# Shaping a minibinder against mRNA interferase

The target is mRNA interferase.

Target sequence: MKRGDIVICALNGDYGKPRPAVVIQSDLFNPSHASVVVCPITSHLIDSPLFRIVLVPDKLTGLASISQIMIDKIVSIKSQKITQKIGKLSPNEMFKLNTSLKLWLGLK

Starting binder sequence: HLTAKEYAVALLEKAAKGEEGFSEAYKELVALLESGRITFEEFLQINTLMLDVADAAHEGVDGLTAEDFLERIRQ

Modelled complex:
Amino acid sequence: MKRGDIVICALNGDYGKPRPAVVIQSDLFNPSHASVVVCPITSHLIDSPLFRIVLVPDKLTGLASISQIMIDKIVSIKSQKITQKIGKLSPNEMFKLNTSLKLWLGLK
Amino acid sequence: HLTAKEYAVALLEKAAKGEEGFSEAYKELVALLESGRITFEEFLQINTLMLDVADAAHEGVDGLTAEDFLERIRQ
Repeated sequence: MKRGDIVICALNGDYGKPRPAVVIQSDLFNPSHASVVVCPITSHLIDSPLFRIVLVPDKLTGLASISQIMIDKIVSIKSQKITQKIGKLSPNEMFKLNTSLKLWLGLK
Repeated sequence: HLTAKEYAVALLEKAAKGEEGFSEAYKELVALLESGRITFEEFLQINTLMLDVADAAHEGVDGLTAEDFLERIRQ
């Protein structure tokens, strides 16, 4: 499990249904730390490009449909809630992720 | 003349009306920024409230509604 991996995990508030998410926590702390910070991925598309980053369904992402990373829904979960890795972000998607996280979190 | 708060209320009401309403509201939000009627900070704040309202209208599962978020702005 590395930063930028797309994983399947159980998130709170959705009855624990398996959902895709992107790992954003530093690899210095993965996988040994008891919790991991992720951004959920949704197939409910909203035209808000700064905070909803589009992901295409392909072999790299492992996604079945066009989806979006939800930057504003960043959450820490127990590492044991991650069940599998299905893919990873491209370098361009990583750049967009990092840019949007800086805006959301107020980092320079 | 309208304040950033008054613009926000109108845009949030549109954002609650599904994808088409959200897209219309987003185009209007960009126009407000480009015309100088709101600051970039106000743009980011309104944009993220629009996301809250759209998510609440879509899911409506845990007792939070679009009206709950609109109330924050009207105060």

Nothing here rests on binding measurements; every structure and every effect is a computed prediction.

## Step 1: Y26F

Binder Y26, on helix 2, rests against P49 in a target loop. Replacing it with phenylalanine keeps the ring and removes the hydroxyl.

The substitution is predicted to diminish binding, and the starting sequence remains the working design. No reliable bound structure emerges for the variant. The hydroxyl may suit a partly exposed position, but the P49 contact alone does not explain the loss.

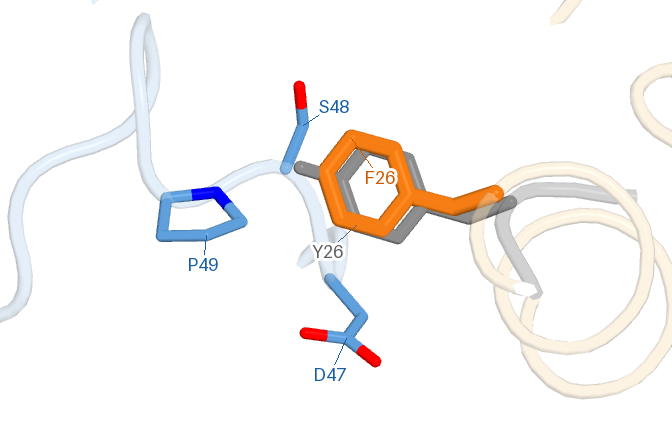
Y26F beside target D47, S48 and P49, with the old side chain in gray, the new one in orange and target residues in blue. These views use one predicted model apiece and draw its polar contacts as dashes; a bond that most other predictions lack is treated as absent in the text.

## Step 2: V61T

V61 lies in a binder loop and has no consistent contact with the target. Threonine has a similar shape but is more polar.

Predicted binding is essentially unchanged, so valine stays. T61 finds no steady partner either, which probably leaves the interface indifferent to the swap.

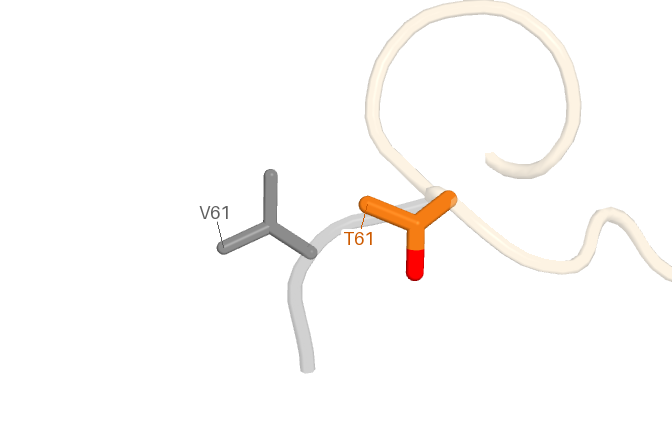
V61T, with the old binder superimposed on the new pose and no target residue near enough to draw.

## Step 3: T48I

Binder T48, on helix 3, touches the aromatic side chains of target F51 and W104. Isoleucine trades its hydroxyl for a longer hydrocarbon branch.

This variant is predicted to bind better and becomes the working design. I48 meets the same rings, and neighboring binder N47 now also leans against target F51. A larger, wholly nonpolar side chain likely covers this aromatic patch more fully, without the cost of shielding a hydroxyl from water.

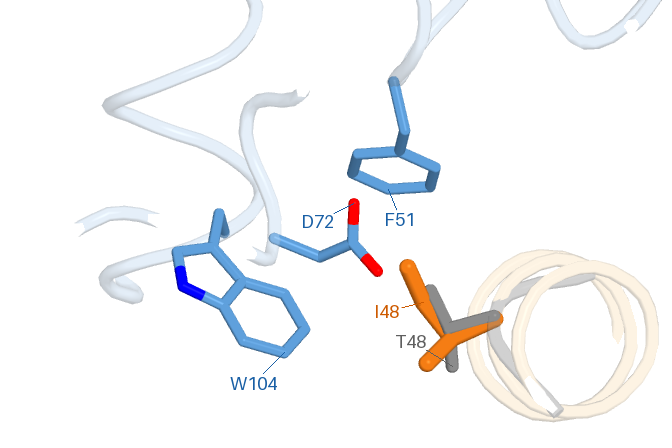
T48I with target F51, D72 and W104.

## Step 4: F22H, F43Y and D55P

Binder F22, on helix 2, lies across target I46, D47 and S48. On helix 3, F43 grazes target L50, while D55 forms salt bridges with target R52 and K73, close to the like-charged D72.

Together the substitutions are predicted to diminish binding sharply, and none is kept. The variant cannot be placed on the target with confidence. Proline is a natural suspect, since it removes the charge needed for salt bridges and tends to disrupt helices. However, H22 and Y43 both add polarity, and their effects cannot be separated from that of P55.

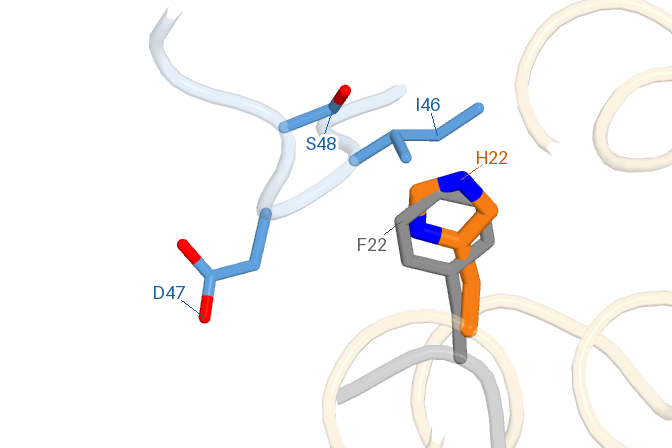
F22H near target I46, D47 and S48, with the variant superimposed on the earlier design's pose.

## Step 5: E19K

Binder E19, on helix 2, makes no lasting contact with the target. Lysine reverses its charge and lengthens its reach.

The change is predicted to boost binding, and K19 joins the working design. It lies against target H44. Lysine's long hydrocarbon stem can rest on a ring while its charged tip stays in water, so the gain may come from extra contact at the rim of the site.

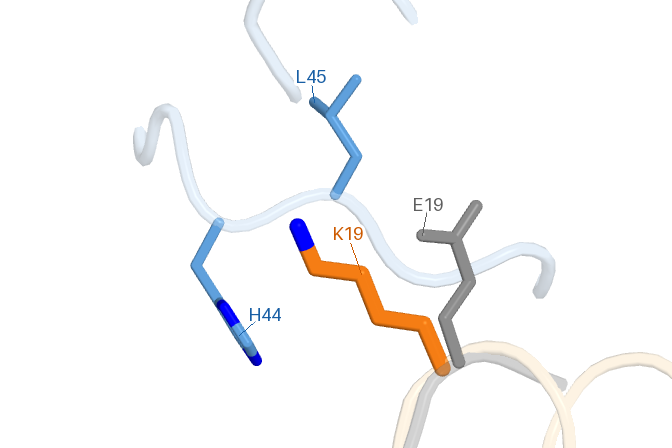
E19K beside target H44 and L45.

## Step 6: I48T

Binder I48 sits against target F51 and W104. This substitution restores the original threonine, now with K19 present.

The variant is predicted to bind worse, so isoleucine is retained. T48 still reaches both rings, but binder L51 loses touch with target I46. The result mirrors step 3 and supports the idea that the larger nonpolar residue fits better. Two side chains can have the same partners without serving them equally well.

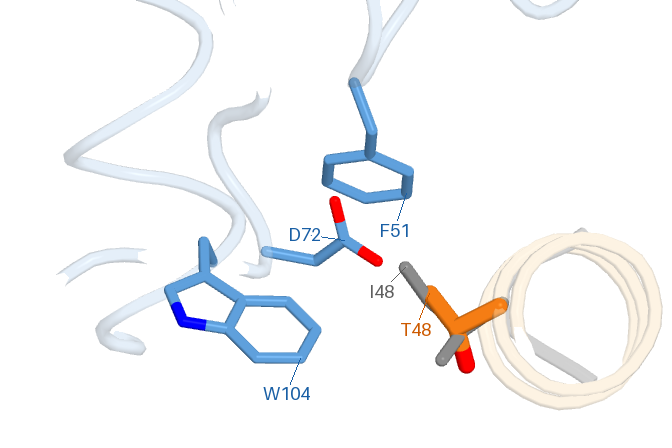
I48T with target F51, D72 and W104.

## Step 7: K19S, F43Y and I48E

Binder K19 touches target H44, F43 brushes target L50, and I48 covers target F51 and W104.

The combination is predicted to bind much worse and is discarded. It yields no dependable bound arrangement. Glutamate would put a charge against aromatic rings and near the acidic target D72, a plausible source of trouble. Serine may also be too short to reach H44, and the role of Y43 is again unresolved.

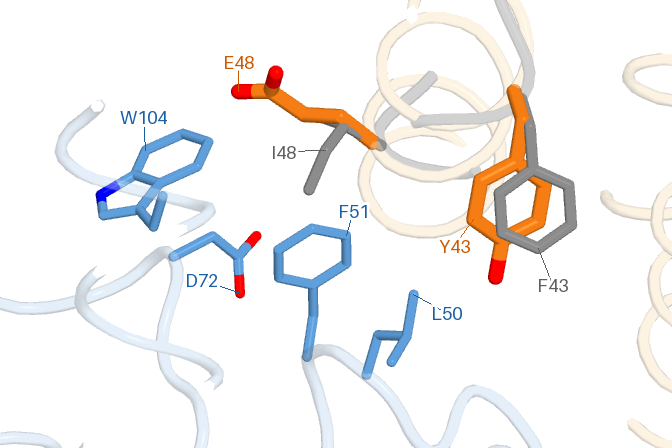
I48E and F43Y near target L50, F51, D72 and W104, with the variant overlaid on the earlier design's pose.

## Step 8: L12A

Binder L12 is on helix 1 and has no steady partner on the target. Alanine shortens it to a methyl group.

The smaller residue is predicted to boost binding, and A12 is carried forward. It does not engage the target either, so the contacts offer no explanation. An indirect effect on how the binder's helices settle together is possible.

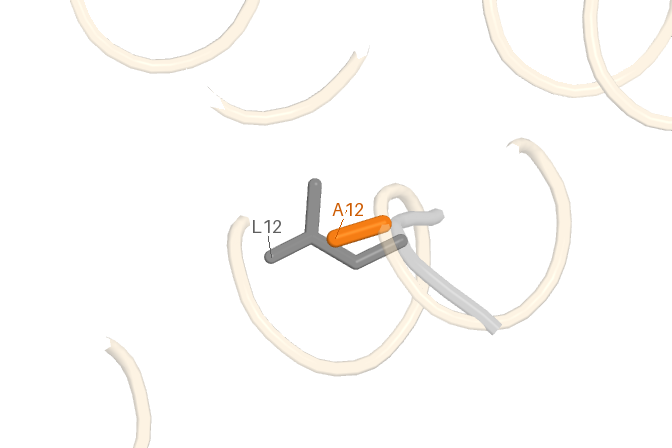
L12A, with no target residue close enough to show.

## Step 9: A54I

Binder A54, on helix 3, only just reaches target I46. Isoleucine adds nonpolar bulk.

Predicted binding stays about level, and the working design keeps alanine. I54 does make fuller contact with target I46. That gain may be offset by the poorer fit of a branched side chain to a helical backbone, or it may simply be too small to matter.

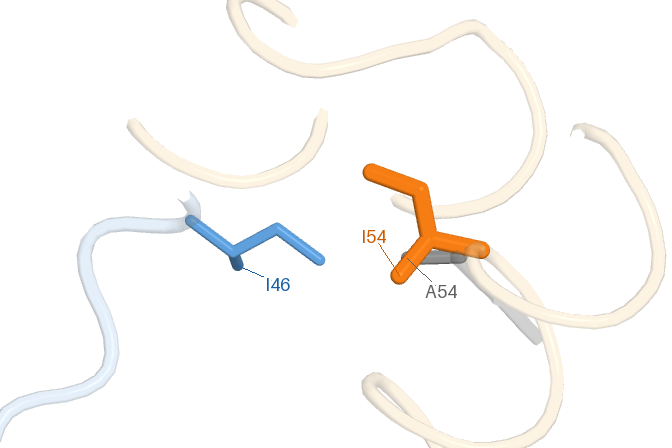
A54I next to target I46.

## Step 10: N47L

Binder N47, on helix 3, hydrogen-bonds to target S48 and leans against target F51. Leucine is similar in size but entirely nonpolar.

This single substitution is predicted to diminish binding severely, so asparagine stays. No trustworthy complex is obtained. Leucine cannot supply the hydrogen bond, and it could leave S48 covered but without a partner. Even beside an aromatic patch, a well-placed polar group appears to be worth more here than extra hydrocarbon.

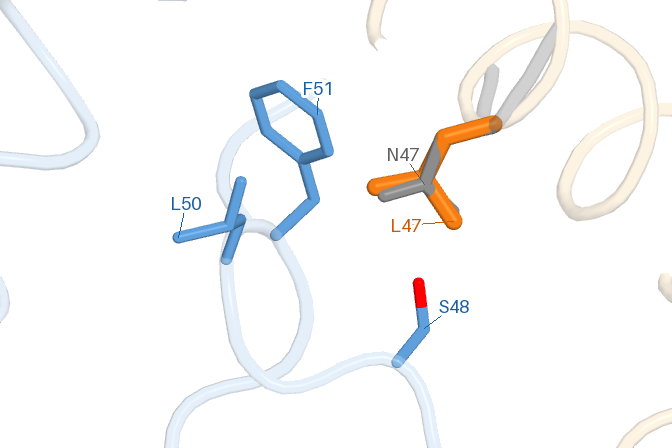
N47L near target S48, L50 and F51, with the variant overlaid on the earlier design's pose.

## Step 11: F22E, I48E and L51H

Binder F22 covers target I46, D47 and S48, and I48 meets target F51 and W104. Binder L51, on helix 3, nestles among target I46, S48, F51 and R52.

The variant is predicted to bind far worse and is set aside. Its position on the target is left uncertain. All the substitutions bring charge or polarity into largely nonpolar contacts, and the glutamates could also be repelled by target D47 and D72. The chemistry looks unfavorable throughout, though no single change can be blamed.

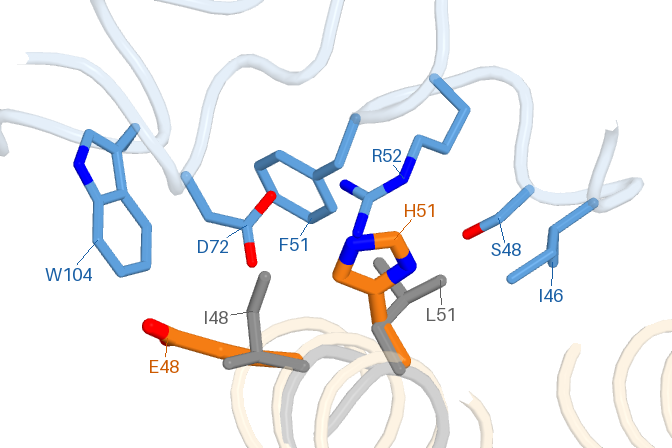
L51H and I48E among target I46, S48, F51, R52, D72 and W104, with the variant superimposed on the earlier design's pose.

## Step 12: F43L, A54I and V61N

Each original residue has only a glancing contact in the working design: binder F43 with target L50, A54 with target I46, and V61 with target K73.

As a group, the substitutions are predicted to boost binding, and all three enter the working design. L43 still just brushes L50, I54 sits against I46, and N61 hydrogen-bonds to K73. Binder E59 also takes over from H58 at target H44, touching it and forming a hydrogen bond.

A54I made no appreciable difference alone in step 9, which points to the other substitutions or to a joint effect. Asparagine's amide may reach K73 where the shorter threonine of step 2 found no partner, but its contribution is not isolated.

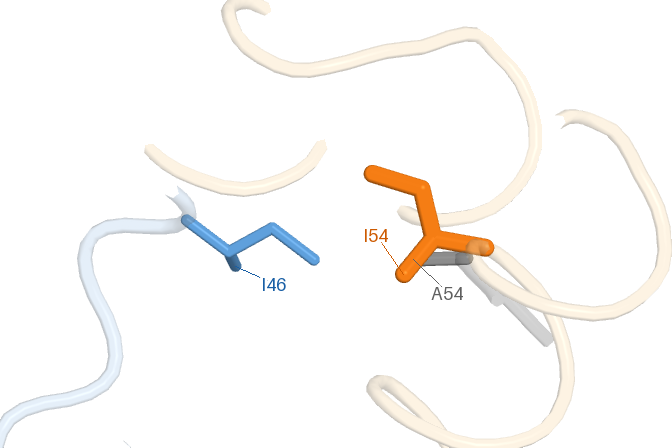
A54I alongside target I46.

## Step 13: L43A

Binder L43 makes light contact with target L50. Alanine removes most of its side chain.

The trimmed variant is predicted to bind worse, and leucine is kept. A43 has no consistent target contact. Some nonpolar bulk seems useful here, either to meet L50 or to support the binder's own fold.

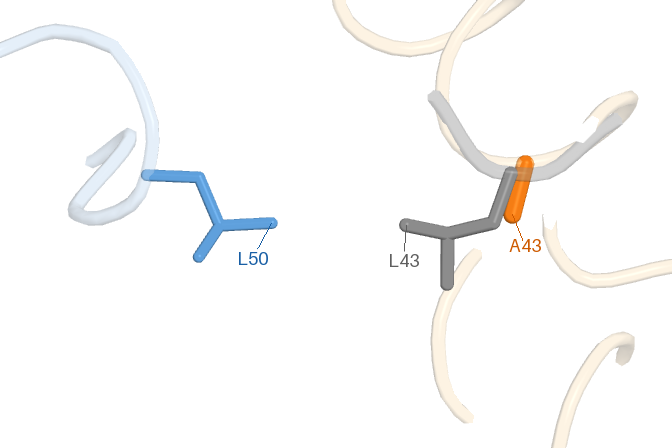
L43A near target L50.

## Step 14: F22Y, S23N and E59N

Binder F22 spans target I46, D47 and S48, while its neighbor S23 skims D47. On helix 3, binder E59 touches and hydrogen-bonds to target H44.

These changes are predicted to diminish binding, leaving the working design as it is. Y22 keeps contact with I46 and S48 and hydrogen-bonds to S48, while N23 takes up contact with D47 and bonds to its backbone. N59 loses H44, which binder I54 and H58 now touch, and binder D55 settles against target K73.

Meanwhile, binder F40 parts from target L103, and binder L51 from target I46 and S48. The new interactions apparently fail to repay the lost packing and the lost bond to H44, though the responsible substitution is unknown.

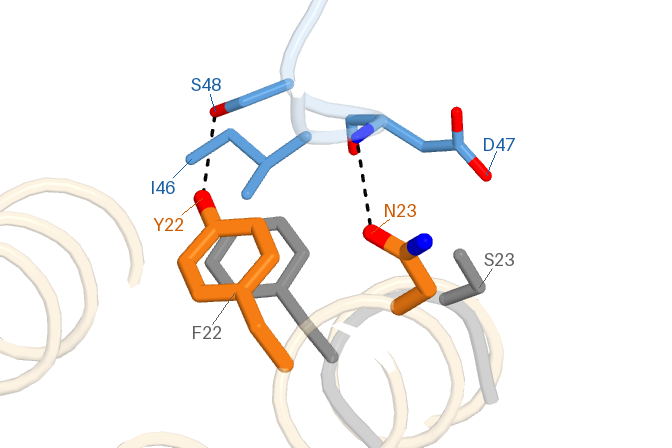
F22Y and S23N beside target I46, D47 and S48.

## Step 15: F22W, F40M and L44R

Binder F22 lies on target I46, D47 and S48. On helix 3, F40 touches target L103, and L44 touches both L103 and F51.

A large drop in binding is predicted, and the variant is not adopted. No convincing bound structure is found. Arginine brings a charge to a nonpolar patch, tryptophan may crowd the target loop, and methionine gives up a rigid ring. Any of these could contribute.

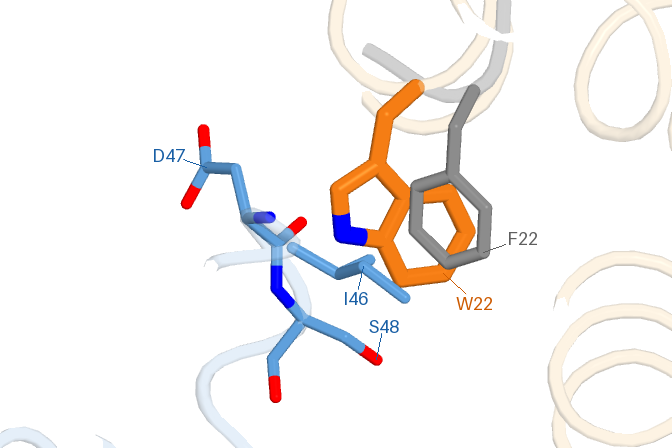
F22W near target I46, D47 and S48, with the variant overlaid on the earlier design's pose.

## Step 16: L51A

Binder L51 fills the space between target I46, S48, F51 and R52. Alanine keeps the position nonpolar but makes it much smaller.

The variant is predicted to bind much worse, so L51 remains. A51 only grazes I46 and R52, and the surrounding contacts shift. Binder F22 loses target S48, N47 loses its packing with target F51, and F40 moves from target L103 to L50. Binder S23 gains a hydrogen bond to target D47, which Y26 now touches too. Leucine's volume probably both fills a hollow and holds the binder in register.

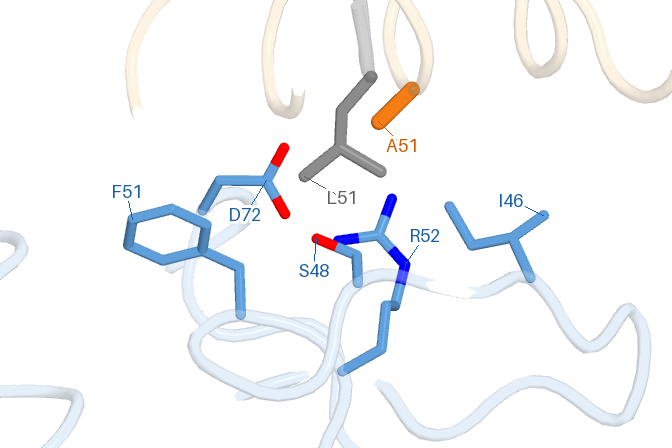
L51A among target I46, S48, F51, R52 and D72.

## The final design

The best design is the one from step 12, carrying L12A, E19K, F43L, T48I, A54I and V61N. It is predicted to bind far better than the starting sequence, and its interface is modelled with confidence.

Final binder sequence: HLTAKEYAVALAEKAAKGKEGFSEAYKELVALLESGRITFEELLQINILMLDVIDAAHEGNDGLTAEDFLERIRQ

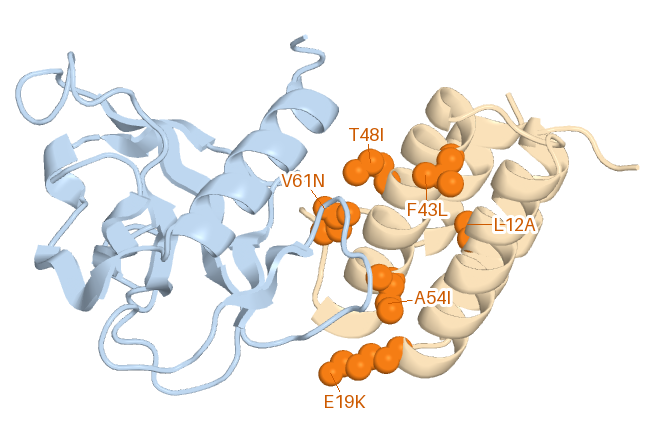
The whole final complex, with the target in pale blue, the binder in pale orange and side chains that differ from the start as orange spheres.

## What this target wants from a binder

The predictions favor a nonpolar helix face laid against the target loop from H44 to F51 and the nearby L103 and W104. Binder position 51 needs leucine-like bulk, position 48 prefers isoleucine to threonine, and position 43 prefers leucine to alanine. Binder F22 on the loop and F40 and L44 at target L103 extend this surface, although they were changed only in groups. Over target P49, binder position 26 favors tyrosine over phenylalanine.

Among polar contacts, the clearest predicted need is for binder N47 to hydrogen-bond with target S48. At the rim, binder K19 is favored beside target H44. The best model also pairs binder E59 with H44, D55 with target R52, and N61 with target K73, with less certain individual value. Binder D52 and D55 remain near the like-charged target D72, and whether relieving that would help is unresolved.

The predictions argue against shrinking binder L51 or making position 47 nonpolar. With less certainty, they also disfavor charges on the nonpolar face, proline within helix 3, and new hydrogen bonds that come at the expense of central packing.